User: Which surface of this YHS domain protein from Planctomycetota does the helical minibinder cover?

Target sequence: MFQQTTKSPFKRPLGFAVVALSVFVTASHSAHAQSGTRTARPKAKPPARAAAGGSQSRTAPATVALDGYCAVCVIEMKKWVPGKPEYQVTYDGKTYLFPNEEQKQMFVSDPAKYTPAMGGDCTVCSVKMGQTMPGKVQFPVLYGNRLFLFPGEEQKREFLQSPETYANVDLAFDGKCSVCRVEMNQEIQGDPGIATVYQGMRYLFPGDEQRQMFLANPAKYAMPSGRTGK

Starting binder sequence: GEEEERKRRIRILRIILKILRRIKNRLERILRRLERELRELRASGDNSEKTRRIIRRIERMIERVERRIDIISELYYRVFQMLEELQ

Here is the predicted structure of the unmutated complex.
């Protein structure tokens, strides 16, 4: 968790939660800085456009995720680094761009690690209004090594006040392995490091074999009503 | 020559990135374990002084781990920038 509650004895004029940022190299307090890092939002021009969707199964063109910023770079470096069209991957209906082949391959090796929560939709909006609302890169939160996006400052603030309320909204079956339930009629806890994303929901598995079974036939094992359960 | 030195620096920087990534991944696993333990203790309903002390200890450990993750993330970014400049 990089978000930290503000316990400052001095009131801030802005009233936002202050996230302890990465300290500079020479700062003597780098070892104990509060890890609630403040998220930076780049003001760059829009990067590559939503790619023409010729690479998907003849469906509509996939939306460009994160306005073309590198999902790996946000998680690994906590920086908004623009991606390039020549380094792209389509995953769960969205096109992700990367600055080079190495960052692209990191995503390919574990896309569920780098995909924003709910595919970039607002988790607060899902819980409080039962609605699917897209988030924006201008209102990001990094929490639990995952990226969350919100449509505005109000929703971002609400998340920061109670992250545990909203952080696992996208967790299918409370983290239990859906393959295990269907194939063995057993409730087995999945490993957060063995995951896949399908239609914005995150599925966990105890092993890669179960994950591969899910990937071979997601409709057999996925939640029948989608993310918000309307 | 200069080209051989540039290639050597690139190889070294890529090794450093791999090391930093491994360190970060290990710290993240530790953090997830600590967060799980904290959630279980808070959900237990046990308000004893002993349990409150354990919770505060785990909270301090989480803060230490998060700070180290932040440091590693910043170092990773700086090495990434050096590689971008050499390539």
């Amino acid at each position: 968790m990089f978000q930290q509650t503000t316990k400052s004895p001095f009131k801030r004029p802005l009233g936002f939660a202050v996230v302890a940022l990465s300290v500079f190299v020479t700062a003597s307090h780098s070892a104990h800085a509060q890890s609630g890092t403040r998220t930076a939002r780049p003001k760059a021009k829009p990067p590559a456009r939503a790619a023409a969707g010729g690479s998907q199964s003849r469906t509509a063109p996939a939306t460009v995720a994160l306005d073309g910023y590198c999902a790996v770079c946000v998680i690994e470096m906590k920086k908004w680094v623009p991606g390039k069209p020549e380094y792209q991957v389509t995953y769960d209906g969205k096109t992700y761009l990367f600055p080079n082949e190495e960052q692209k391959q990191m995503f390919v090796s574990d896309p569920a690690k780098y995909t924003p929560a709910m595919g970039g939709d607002c988790t607060v909006c899902s819980v409080k209004m039962g609605q699917t609302m897209p988030g924006k890169v201008q209102f990001p939160v990094l929490y639990g090594n995952r990226l969350f996006l919100f449509p505005g400052e109000e929703q971002k603030r609400e998340f920061l006040q109670s992250p545990e309320t909203y952080a696992n909204v996208d967790l299918a079956f409370d983290g239990k392995c859906s393959v295990c339930r269907v194939e063995m009629n057993q409730e087995i806890q999945g490993d957060p490091g063995i995951a896949t994303v399908y239609q914005g929901m995150r599925y966990l598995f105890p092993g890669d074999e179960q994950r591969q079974m899910f990937l071979a036939n997601p409709a057999k094992y996925a939640m029948p009503s989608g993310r918000t359960g309307k | 020559g200069e080209e051989e030195e540039r290639k050597r620096r690139i190889r070294i920087l890529r090794i450093i990135l791999k090391i930093l990534r491994r360190i970060k991944n290990r710290l993240e696993r530790i953090l997830r374990r600590l967060e799980r333990e904290l959630r279980e203790l808070r959900a237990s309903g046990d308000n004893s002084e002993k349990t409150r002390r354990i919770i505060r200890r785990i909270e301090r450990m989480i803060e230490r781990v998060e700070r180290r993750i932040d440091i590693i993330s910043e170092l990773y970014y700086r090495v990434f920038q050096m590689l971008e400049e050499l390539q």

Expert: It covers the target's I75 to V81 stretch and nearby P99, N100, E102, Q103, M106 and K113, a patch that mixes charged and nonpolar side chains. Nothing here is measured in a lab: the structures are predicted, and each effect is judged from how a model rates the interface. Every variant is compared with the template, the best design so far.

User: What happens with E63G, E74L and Y77K in the binder's second helix? E63 has no steady partner, E74 forms a salt bridge with target K79, and Y77 rests on target M77 and K79.

Expert: The variant ranks far worse, with no reliable pose. Losing both an acid and a ring beside target K79, while adding a like charge, may be responsible. Glycine could also loosen the helix.

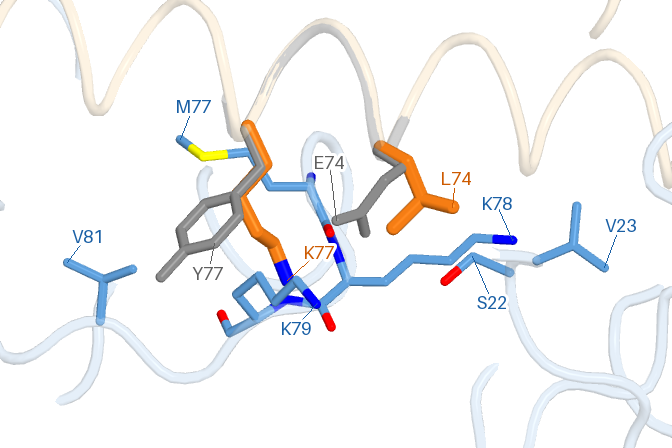
Binder Y77K and E74L near target M77, K78 and K79, with old side chains gray, new ones orange and target residues blue. In every panel, a dashed line is a polar contact in that particular model; the text goes by what most predictions agree on, which may be fewer bonds.

User: And K24Q, R78F and F80M? Binder K24 hydrogen-bonds to the target's I75 backbone and pairs with E76. R78 grazes target V25, and F80 lies against target M77, V81, P99 and Q103.

Expert: This also ranks far worse, and the binder sits differently. Q24 only brushes target E76, F78 finds no steady partner, and M80 keeps just target M77. The lost charge and reduced packing could both contribute.

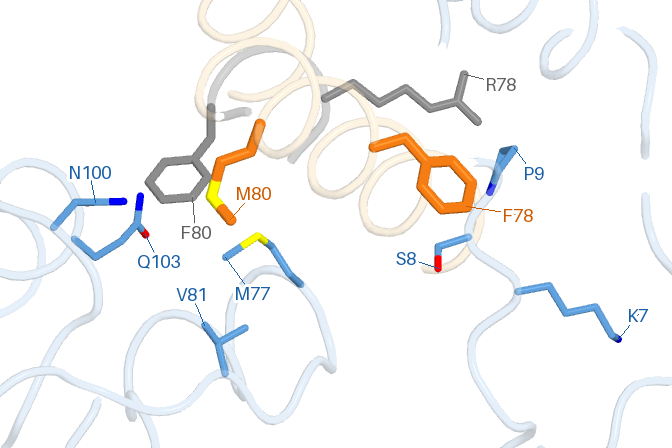
Binder F80M and R78F, with target M77, V81, N100 and Q103.

User: Suppose F80M comes with K24R and S73R instead. Binder S73 sits against target M77 and K78.

Expert: Again the ranking is far worse, and no dependable pose emerges. Keeping a positive charge at binder position 24 is not enough. Suspicion falls on the shared F80M, though R73 may also crowd the interface.

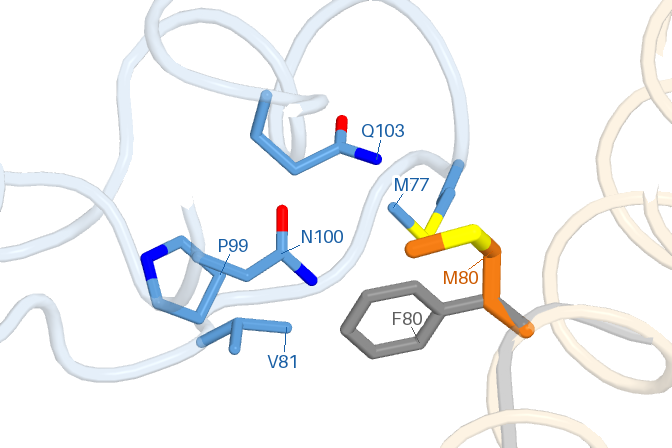
Binder F80M beside target M77, V81, P99 and Q103.

User: What about S73A alone, at that same contact with target M77 and K78?

Expert: It ranks better and becomes the template. The pose shifts, with A73 against target M77. Alanine favors a helix and offers a small nonpolar surface, which probably suits the methionine better than a hydroxyl does.

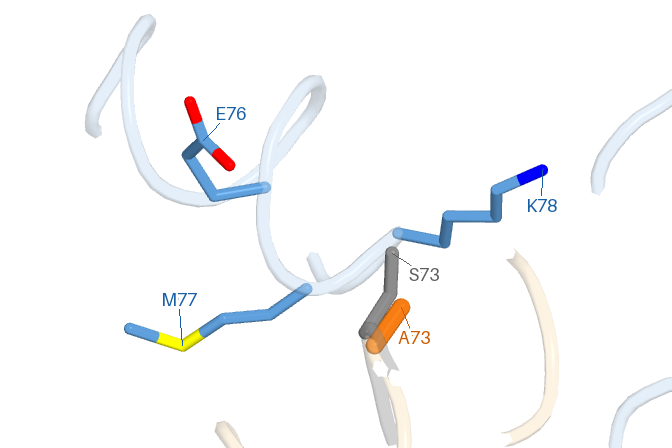
Binder S73A near target E76, M77 and K78.

User: How do L17R, E63D and Y76M fare? Binder L17 and E63 skim target E102 and H32 respectively, while Y76 leans on target M77.

Expert: Together they rank better, so all are carried forward. R17 forms a salt bridge with target E102, M76 meets target E76, and D63 grazes target R12. In the shifted pose, binder R21 takes over K24's salt bridge to target E76, but also nears the like-charged target K113. The new charge pairs may help, though no mutation is isolated.

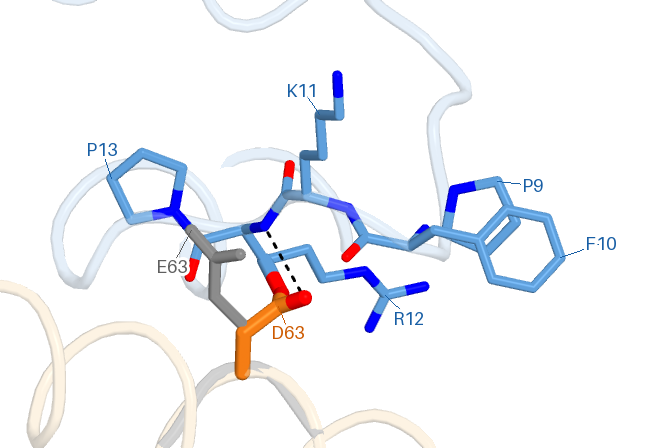
Binder E63D near target K11, R12 and P13.

User: Next come R21V, R67W and A73L. Binder R21 pairs with target E76, lies on M106 and hydrogen-bonds to Y114. R67 has no steady contact, and A73 now touches target M77 and K78.

Expert: The result ranks far worse. V21 loses touch with the target, W67 just brushes target K11, and L73 keeps only target K78. As the pose shifts, binder K24 regains its salt bridge but loses its hydrogen bond to the target backbone, and binder R14 parts from target E102. Valine is probably too short to replace arginine, and leucine may be too bulky at 73.

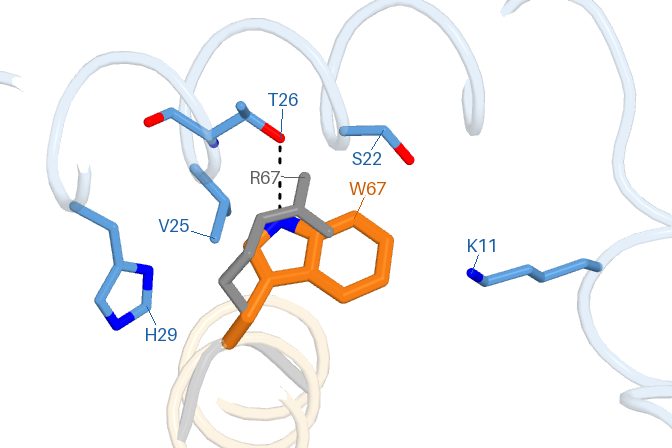
Binder R67W near target K11, V25 and T26.

User: What of R14N, F80T and E84S? Binder R14 pairs with target E102, F80 covers target M77, V81 and P99, and E84 hydrogen-bonds to target N100.

Expert: They rank far worse, leaving the binder's placement uncertain. Threonine is small and polar, so it plausibly leaves the nonpolar patch under F80 uncovered, but the other mutations remove contacts too.

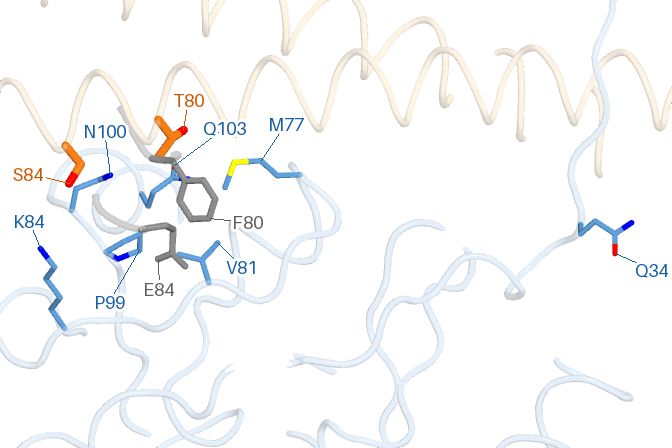
Binder F80T and E84S beside target M77, V81, P99 and N100.

User: Consider R14P, E59D and A73R. Binder R14 has that salt bridge to target E102, E59 has no steady partner, and A73 adjoins target M77 and K78.

Expert: This variant ranks worse and adopts another pose. R73 lies along target E76, M77 and K78 and hydrogen-bonds to the target's I75 backbone and N145, while P14 and D59 make no steady contact. Added contacts do not guarantee improvement: arginine may displace the binder, and proline both removes a salt bridge and tends to disrupt helices.

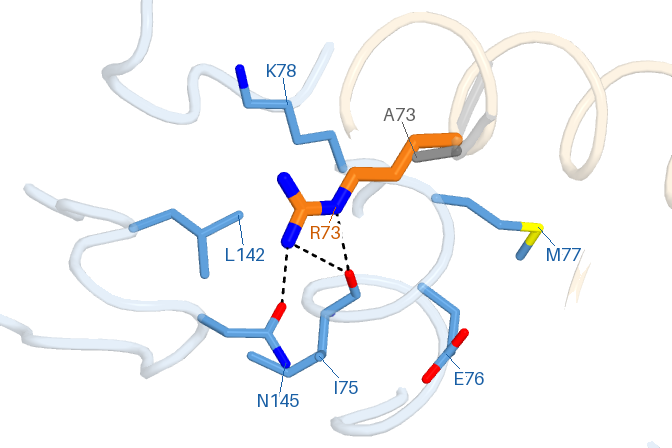
Binder A73R among target I75, E76, M77, K78 and N145.

User: How about K24A, Y77L and F80L? Binder K24 touches target I75 and E76, while Y77 and F80 both rest on target M77.

Expert: That combination ranks far worse, with no trustworthy pose. Leucine is nonpolar but may lack the broad face these rings offer the methionine. Losing K24's hydrogen bond could matter as well.

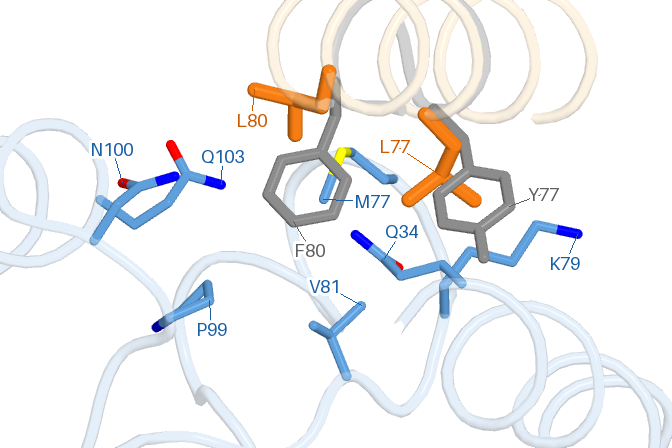
Binder F80L and Y77L near target M77, K79, V81 and P99.

User: What does Q87R do? The binder's terminal Q87 only grazes target E102.

Expert: It ranks about the same, so the template stays. R87 forms a salt bridge with target E102, and a shift brings binder F80 against target Q103. An exposed charge pair at a chain end may simply add little.

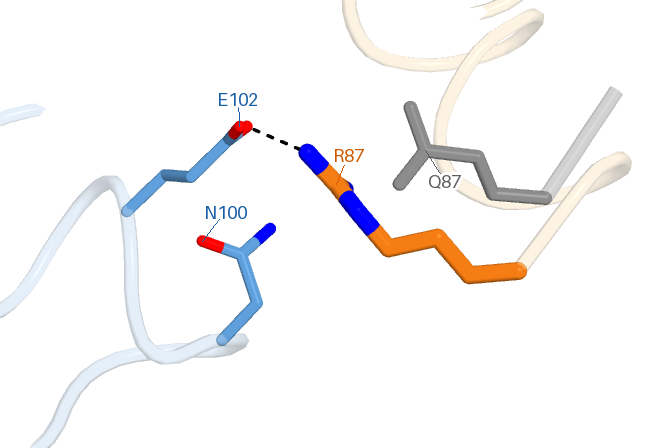
Binder Q87R near target N100 and E102.

User: And R17F, R32Y and R39H in the first helix? Binder R17 pairs with target E102, R32 has no steady contact, and R39 skims target E164.

Expert: These rank better and form the new template. F17 settles on target M77 and M106, Y32 brushes target P192, and H39 has no steady partner. With the pose shifted, binder K24 recovers its salt bridge to target E76, and F80 reaches target Q103. A ring against methionines is a plausible source of the gain, although R17F is not tested alone.

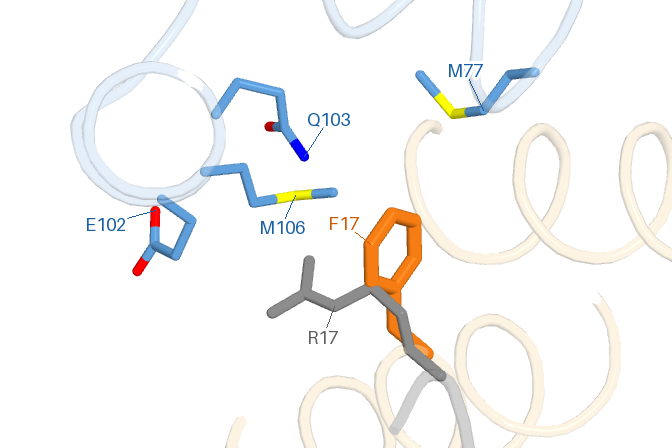
Binder R17F beside target M77, E102, Q103 and M106.

User: What follows from R21Y, Y77I and E84W? Binder R21 engages target E76, M106 and Y114, Y77 lies on target M77 and K79, and E84 hydrogen-bonds to target N100.

Expert: A far worse ranking, and no credible pose. Tyrosine cannot reproduce arginine's salt bridge, and isoleucine removes the ring at binder position 77. Either could matter, as could tryptophan's bulk.

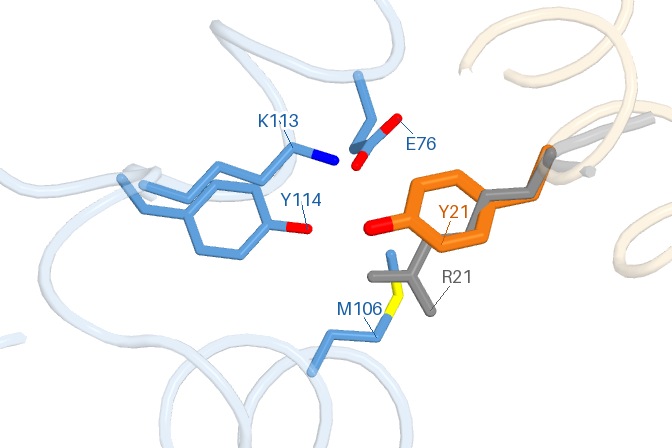
Binder R21Y near target E76, M106, K113 and Y114.

User: Take Y32R, Y77W and R78Q. Binder Y32 brushes target P192, Y77 covers target M77 and K79, and R78 has no steady contact.

Expert: The ranking is essentially level, though the pose differs, and none is kept. W77 retains those partners and adds target V81, R32 rests on target P192, and Q78 stays free. Since the lysine, leucine and isoleucine variants all fared badly, binder position 77 appears to prefer an aromatic ring.

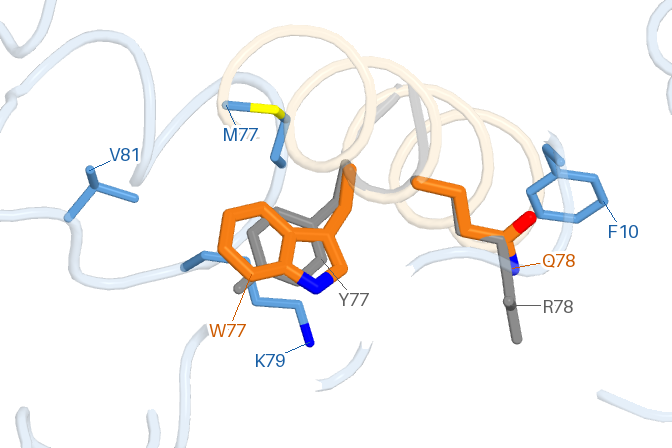
Binder Y77W and R78Q, with target M77, K79 and V81.

User: What about Y32F, E59F and R78S? Among these binder residues only Y32 touches the target, lightly, at P192.

Expert: There is no real change in rank, and the template stands. In a shifted pose, F32 meets target P192 and F59 meets target V25, while S78 has no steady partner. These contacts lie outside the main patch, which may explain their lack of effect.

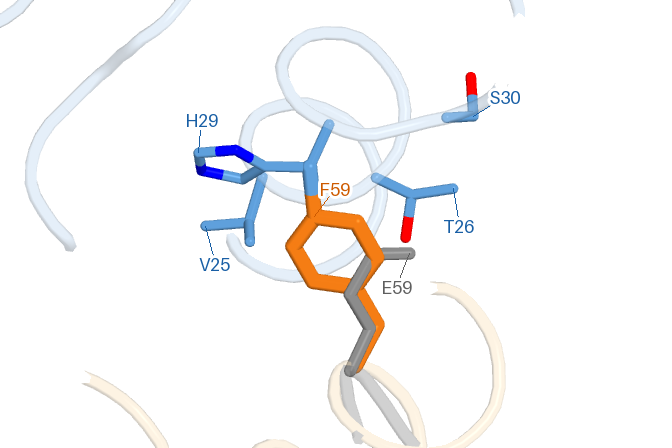
Binder E59F near target V25, T26 and H29.

User: And E84L alone, where the binder's glutamate hydrogen-bonds to target N100?

Expert: It ranks about even and is not adopted. The binder sits differently, with L84 just grazing target N100. The hydrogen bond seems dispensable, so its loss probably does not explain the earlier variants carrying E84S or E84W.

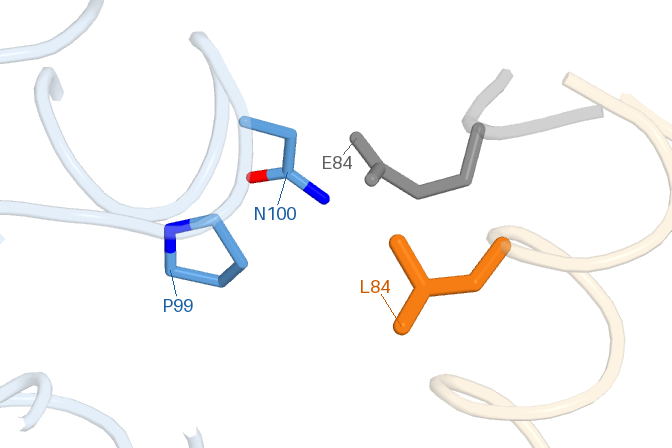
Binder E84L beside target P99 and N100.

User: How do E59T, I62M and M76L compare? Binder E59 and I62 have no steady contacts, and M76 now skims target E76 and M77.

Expert: They rank much like the template, which is retained. T59 and M62 remain unengaged. L76 settles against target M77 as the pose shifts and binder F17 loses that contact, so the changes may offset each other.

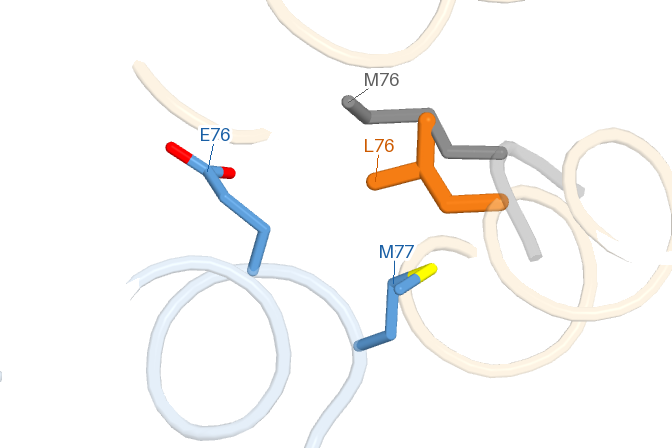
Binder M76L near target E76 and M77.

User: Which design is best overall?

Expert: The template carrying L17F, R32Y, R39H, E63D, S73A and Y76M. It ranks far better than the start and has a confidently predicted interface, though real binding is unknown.

Final sequence: GEEEERKRRIRILRIIFKILRRIKNRLERILYRLERELHELRASGDNSEKTRRIIRRIERMIDRVERRIDIIAELMYRVFQMLEELQ

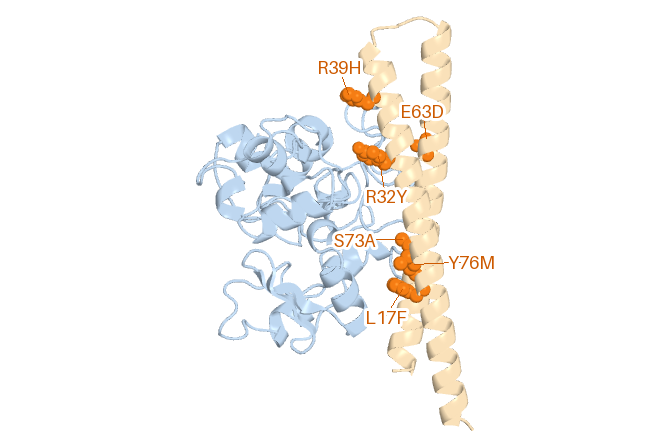
The final complex, with the target pale blue, the binder pale orange and side chains that differ from the start as orange spheres.

User: So what does this target want from a binder?

Expert: The predictions favor nonpolar cover around target M77. That means phenylalanine at binder 80, also reaching target V81, P99 and Q103, tyrosine or tryptophan at 77, and probably phenylalanine at 17, toward target M106. At binder 73, alanine is favored over serine, the clearest result from a single mutation.

Complementary charges surround that center. Binder R21 and K24 face target E76, and R14 faces target E102. Binder D70 and E74 pair with target K78 and K79 respectively. Their individual worth is less certain, since they change only in combinations or, for D70, not at all.

The predictions argue against removing the rings at binder 77 and 80, replacing R21, or putting bulk at 73, although that evidence also comes from combined mutations. Extra edge contacts at binder 32, 59 and 87 bring no evident gain.